A phenylalanine on a target strand, lying near an arginine on another, is the most distinctive residue of this site on a bacterial DUF5679 domain-containing protein. The binder was a 79-residue minibinder. All structures and outcomes below were computed by a structure prediction model rather than measured, and real binding may differ.

Target sequence, possibly one domain of the protein: MAILNFPEFTRDSDEFWAAIPMQYREQILSNVFCSRCREAVEIVDYSDAIIKGDLLLKGKCATCGHDVARLVEGS

Starting binder: MSYSKITVIAKGVTFNVDIDDTDKYVTYAIIKDSKGDVIAFAQIKKDGMVIIDLDSGVKPEEKVNYKKDIVYEIKRHVQ

In the starting model, V50, I52 and L54 on the binder's fifth strand paired backbone to backbone with target E73, L71 and A69. Binder F41 and D53 met the phenylalanine, F33, and D53 formed a salt bridge with the arginine, R70. The binder's helix lay over target I51, K52, L56 and L71. Each mutant was made from the running best and compared with it.

## Mutant 1: V50->N

V50->N made no clear difference in silico, and the starting design remained the running best. The asparagine kept the fifth strand's backbone pairing with target E73 and added a hydrogen bond to the same residue. Binder M49 also reached target V72, and binder S56 reached target V68, but these extra contacts brought no evident benefit.

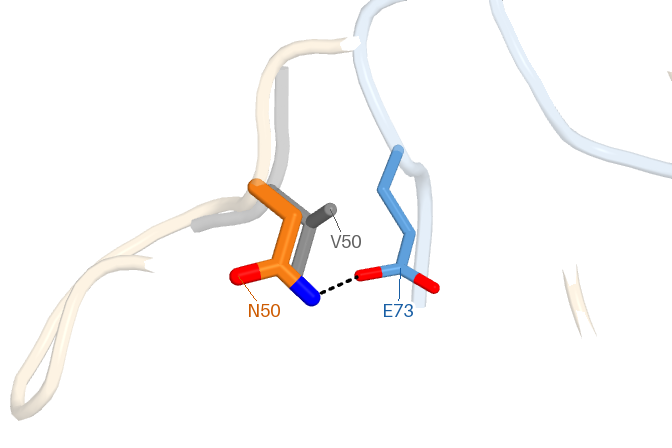
V50->N beside target E73, with the old side chain in gray, the new one in orange and the target in blue. The close-ups each come from a single predicted structure, whose polar contacts are dashed; the text counts only contacts that most of the models share.

## Mutant 2: K45->Y

K45->Y gave a large predicted gain and became the running best. The lysine, on the binder's fourth strand, had made no consistent contact. Tyrosine rested against Y24 and hydrogen-bonded to Q27, both on a target helix, probably extending the interface by covering an aromatic surface. Binder I51 and L54 also gained contact with target V72 and L71, respectively.

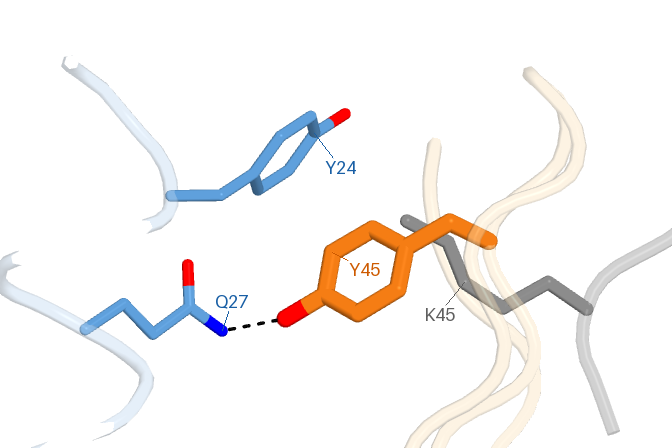
K45->Y with target Y24 and Q27.

## Mutant 3: I51->V

The binder mutation I51->V underperformed by a wide margin in silico and was dropped. Isoleucine had reached from the fifth strand to target R70 and V72, whereas valine, one carbon smaller, reached only R70. The shorter side chain may have left a gap beside the paired strands.

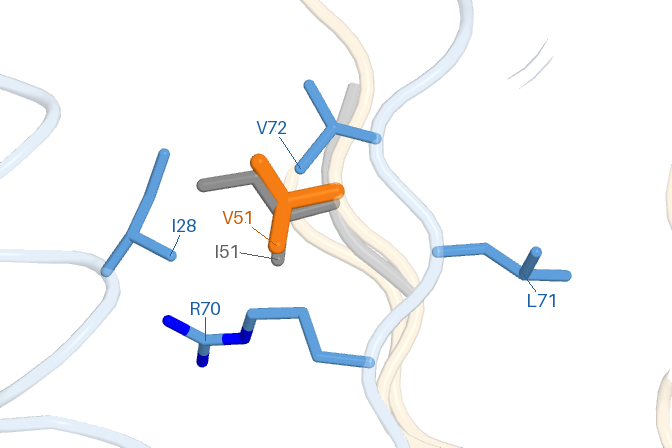
Binder I51->V with target I28, R70, L71 and V72.

## Mutant 4: D55->A

D55->A was expected to help and was carried forward. This loop position gave up its hydrogen bond to target S35, which alanine only grazed, but the backbone of binder S56 bonded to S35 instead. The exchange plausibly satisfied the serine without the cost of partly burying a charge.

On the helix, binder V64 gained contact with target I51, and binder K67 with target D54. Binder I51 lost its contact with target V72, so that contact alone is unlikely to explain mutant 3.

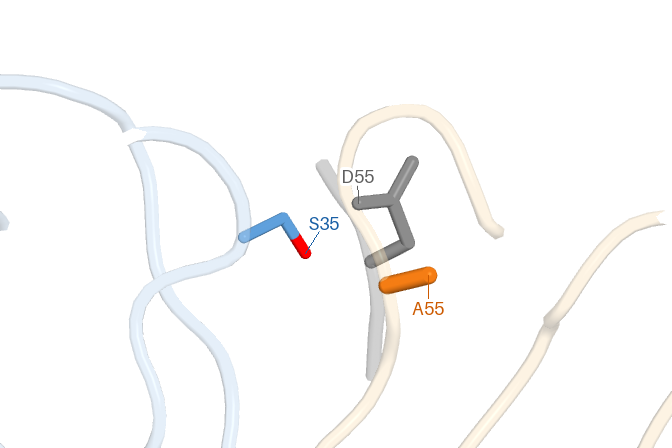
D55->A next to target S35.

## Mutant 5: D53->T

A large predicted loss followed D53->T, and aspartate was retained. From the fifth strand it had nestled against target V32 and F33, hydrogen-bonded to the F33 backbone and paired with the charge of R70. With threonine, the binder could not be placed reliably. A neutral, branched side chain probably could not serve the backbone and the arginine together as the carboxylate had.

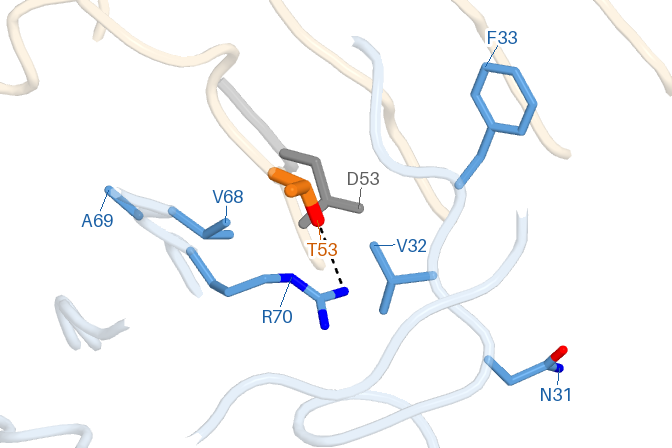
D53->T among target N31, V32, F33, V68, A69 and R70.

## Mutant 6: F41->L/A55->M

F41->L/A55->M outperformed the running best in silico and replaced it. Leucine on the fourth strand preserved the contact with target F33, while methionine in the loop reached that ring, as alanine had not. Fuller nonpolar coverage of F33 is a reasonable explanation, although neither mutation could be credited separately.

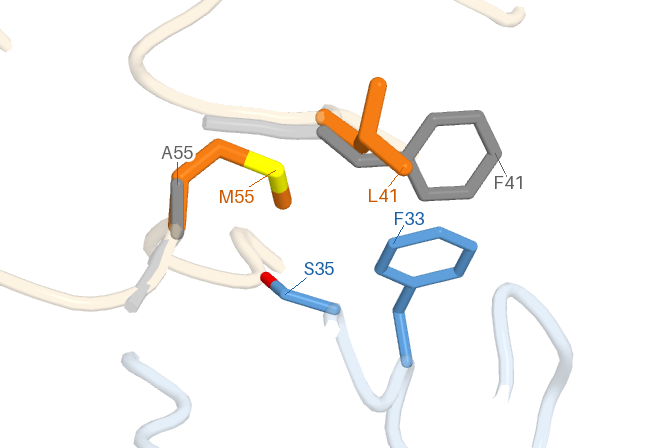
F41->L/A55->M with target F33 and S35.

## Mutant 7: D47->M/S56->N

The loop mutations D47->M/S56->N were expected to hurt and were not kept. Binder D47 had leaned on target Y24 and hydrogen-bonded to it, whereas methionine only brushed target S75. Binder Y45 lost its contacts with target Y24 and Q27, and binder M49 shifted from Y24 to target V72. Binder N56 reproduced the serine's contacts with target S35 and H66. This pattern pointed to disruption around Y24, but the mutations were not tested apart.

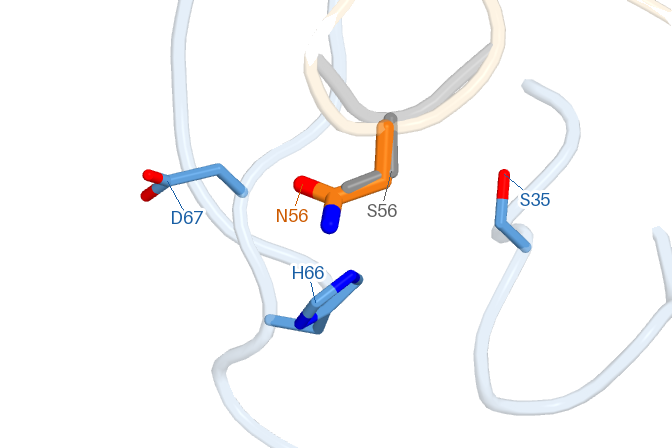
S56->N with target S35, H66 and D67.

## Mutant 8: Y45->G

Y45->G produced a large predicted loss, so tyrosine stayed. Without a side chain, the position no longer engaged target Y24 or Q27, and binder D47 also ceased to lie against Y24. The uncovered target ring was a likely cause, and the flexibility of glycine may also have unsettled the fourth strand.

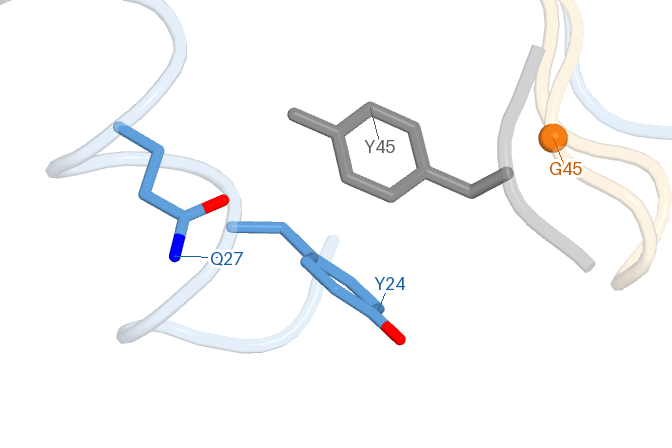
Y45->G with target Y24 and Q27.

## Mutant 9: I52->D

I52->D severely underperformed in silico and was discarded. The isoleucine had bonded to target L71 through its backbone, and the mutant had no dependable modelled position on the target. Aspartate has the same backbone groups, so that bond alone did not explain the result. Its charge and poor fit to strand geometry may have disturbed the fifth strand.

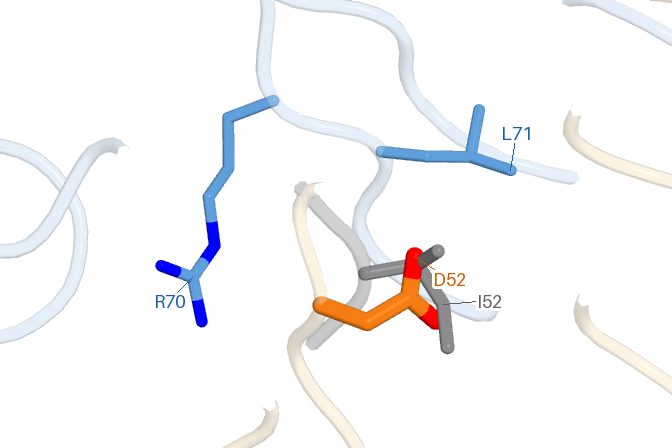
Binder I52->D near target R70 and L71.

## Mutant 10: D53->L/K75->F

D53->L/K75->F was expected to hurt greatly, and the running best stood. No trustworthy arrangement of the complex emerged. Leucine resembles aspartate in shape but can neither hydrogen-bond through its side chain to the target F33 backbone nor balance the charge of R70. Binder K75, on the helix, had only skimmed target E73, making position 53 the likelier cause.

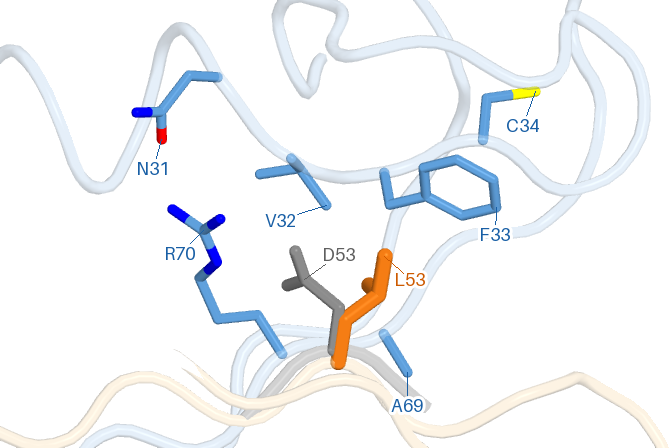
D53->L, laid onto the earlier design's pose, with target N31, V32, F33, C34, A69 and R70.

## Mutant 11: D53->L/K67->R

D53->L/K67->R also gave a large predicted loss and was set aside. Placement of the binder was again uncertain. K67 on the binder's helix had formed salt bridges with target D54 and E73, and arginine preserved that positive charge. Its own effect was not isolated, but the similar outcomes of all the D53 replacements suggested a need for the aspartate.

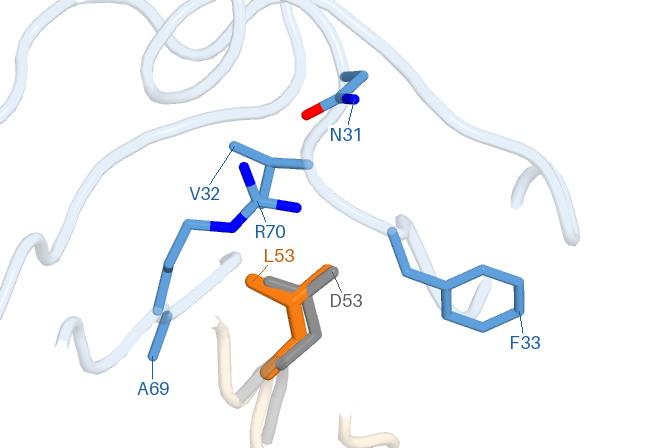
D53->L, superimposed on the earlier design's pose, with target N31, V32, F33, A69 and R70.

## Mutant 12: K63->F

K63->F brought a predicted gain and became the running best. The lysine on the binder's helix had no lasting partner on the target. Phenylalanine settled against target L71, as did neighbouring binder V64, while binder S56 lay less closely against target H66 but kept its hydrogen bond. The ring probably helped shield the leucine from water.

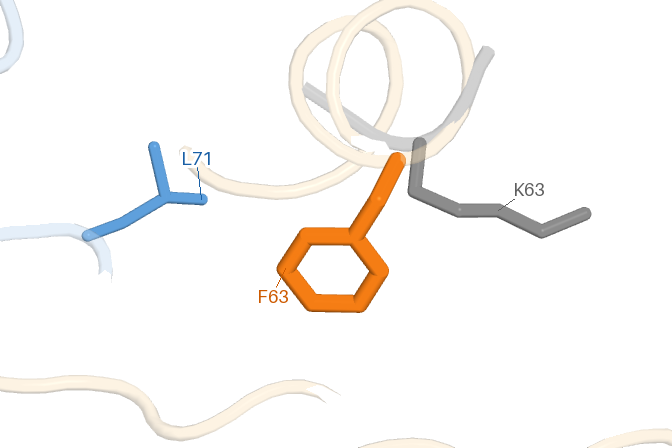
K63->F beside target L71.

## Mutant 13: Y45->T

Y45->T performed on a par with the running best in silico and was not adopted. Threonine kept the contact with target Y24 but not the hydrogen bond to Q27, and binder K75 gained a salt bridge with target E73. Taken with lysine and glycine at position 45, this suggested that covering Y24 mattered more than bonding to Q27, though the new salt bridge may have compensated.

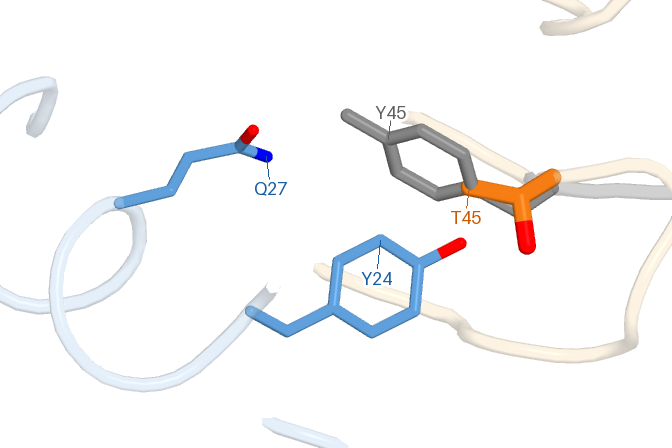
Y45->T with target Y24 and Q27.

## Mutant 14: M55->D

M55->D underperformed in silico, and methionine was kept. Aspartate lost the contact with target F33 and made only glancing contact with S35. The backbone bond from binder S56 to S35 also disappeared, although binder Q43 gained a hydrogen bond to target Q27. As in mutant 4, this loop position appeared to suit a nonpolar side chain better than an acidic one.

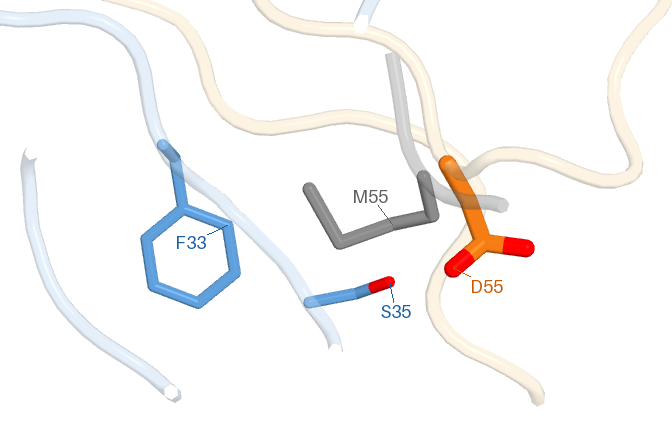
M55->D with target F33 and S35.

## Mutant 15: E61->I

E61->I left the prediction essentially unchanged and was not carried forward. Glutamate and isoleucine alike only brushed target I51. This helix position probably lay too near the rim of the interface for a nonpolar side chain to bury much surface.

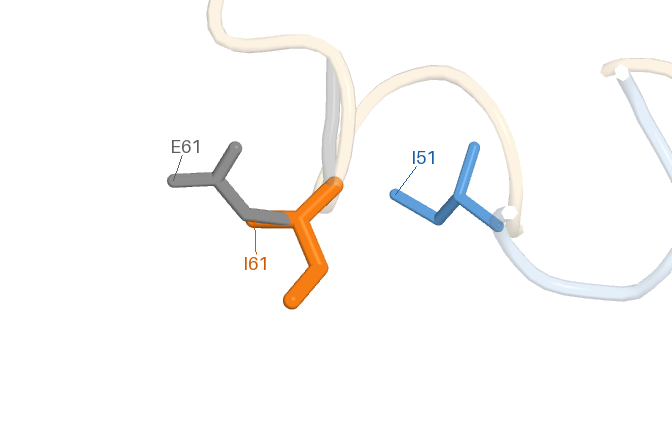
E61->I near target I51.

## Mutant 16: E61->L/F63->E

With E61->L/F63->E came a predicted loss, and neither helix mutation was kept. Binder L61 lost the marginal contact with target I51, and binder E63 did not engage target L71 as phenylalanine had. Binder P60 also parted from target L56, and the binder S56 backbone from target S35. Since position 61 had tolerated isoleucine, exchanging the ring at 63 for a charge was the more plausible cause.

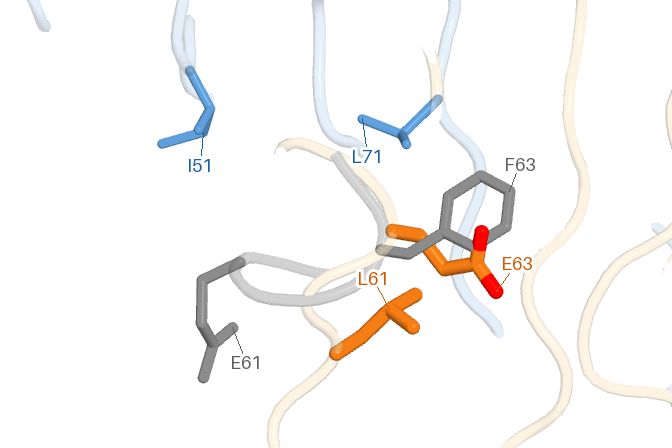
E61->L/F63->E with target I51 and L71.

## Mutant 17: L54->V

L54->V was roughly neutral in silico, and leucine remained. Valine preserved the fifth strand's backbone bond to target A69 and the contact with L71, but its side chain no longer rested on A69. Binder F63 also lost contact with L71. New contacts may have offset these losses, as binder S56 moved against target H66, and binder E61 met target L56 and formed a salt bridge with target K58.

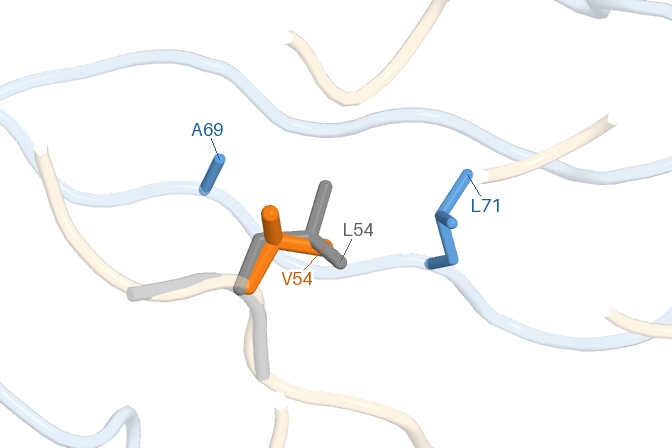
Binder L54->V with target A69 and L71.

## Mutant 18: V71->T

V71->T was expected neither to help nor to hurt, and the running best was unchanged. Valine on the binder's helix had scarcely reached target E73. Threonine hydrogen-bonded to it, and binder K75 added a salt bridge. As in mutant 1, further polar contacts with this glutamate offered little, perhaps because water already satisfied it.

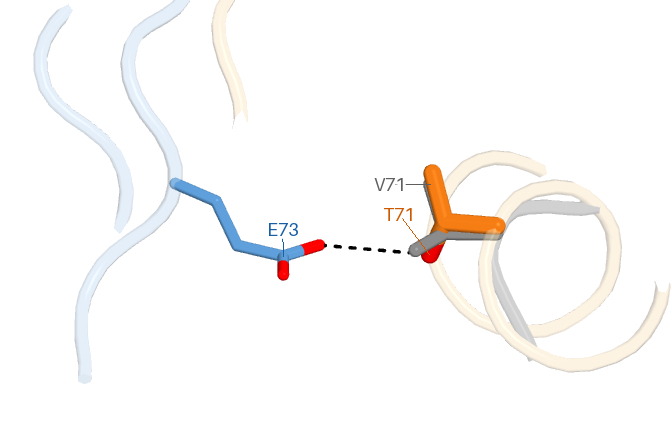
Binder V71->T beside target E73.

## Mutant 19: P60->D/V64->I

P60->D/V64->I showed no appreciable predicted change and was not retained. On the helix, aspartate kept the contact with target L56 and added a salt bridge to target K58. Isoleucine kept the contacts with target I51, K52 and L71 and extended to target D54. The added contacts gave no net advantage, though opposing effects of the mutations could not be excluded.

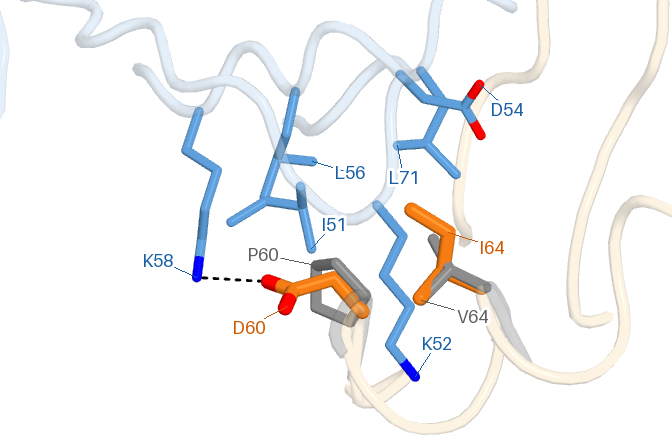
P60->D/V64->I with target I51, K52, D54, L56, K58 and L71.

## Overall best design and preferences of the site

The overall best was mutant 12, which differed from the start by F41->L/K45->Y/D55->M/K63->F. It far outperformed the start in silico, and its interface was predicted with confidence.

Final binder: MSYSKITVIAKGVTFNVDIDDTDKYVTYAIIKDSKGDVIALAQIYKDGMVIIDLMSGVKPEEFVNYKKDIVYEIKRHVQ

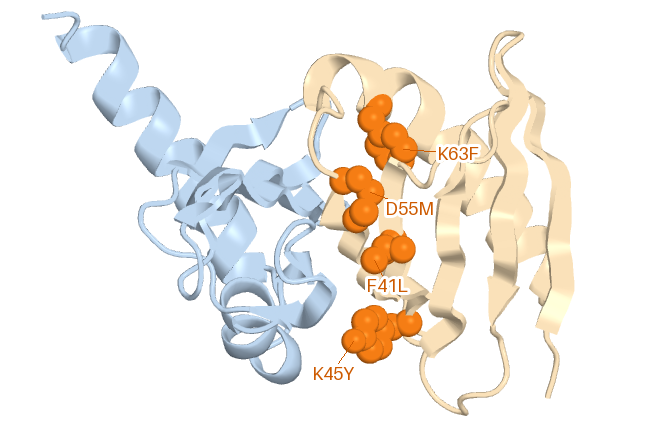
The final complex, with the target in pale blue, the binder in pale orange and the side chains that differ from the start as orange spheres.

The predictions favored a binder strand whose positions 50, 52 and 54 paired with target E73, L71 and A69. Along that strand they preferred isoleucine at 51 and 52, and aspartate at 53 to engage both the target F33 backbone and R70.

Around this core, they favored covering the target's nonpolar side chains. Binder L41 and M55 met target F33, binder F63 and V64 met target L71, and tyrosine or threonine at binder position 45 met target Y24, supported by binder D47 and M49. Extra polar contacts to target E73 or K58 brought no clear predicted benefit.

The changes to avoid in the binder, on these predictions, were replacing D53, shortening I51, placing aspartate at 52 or 55, and leaving glycine or lysine at 45. A charged residue at 63 also appeared unfavorable, as did replacing D47, although the latter was tested only alongside another mutation.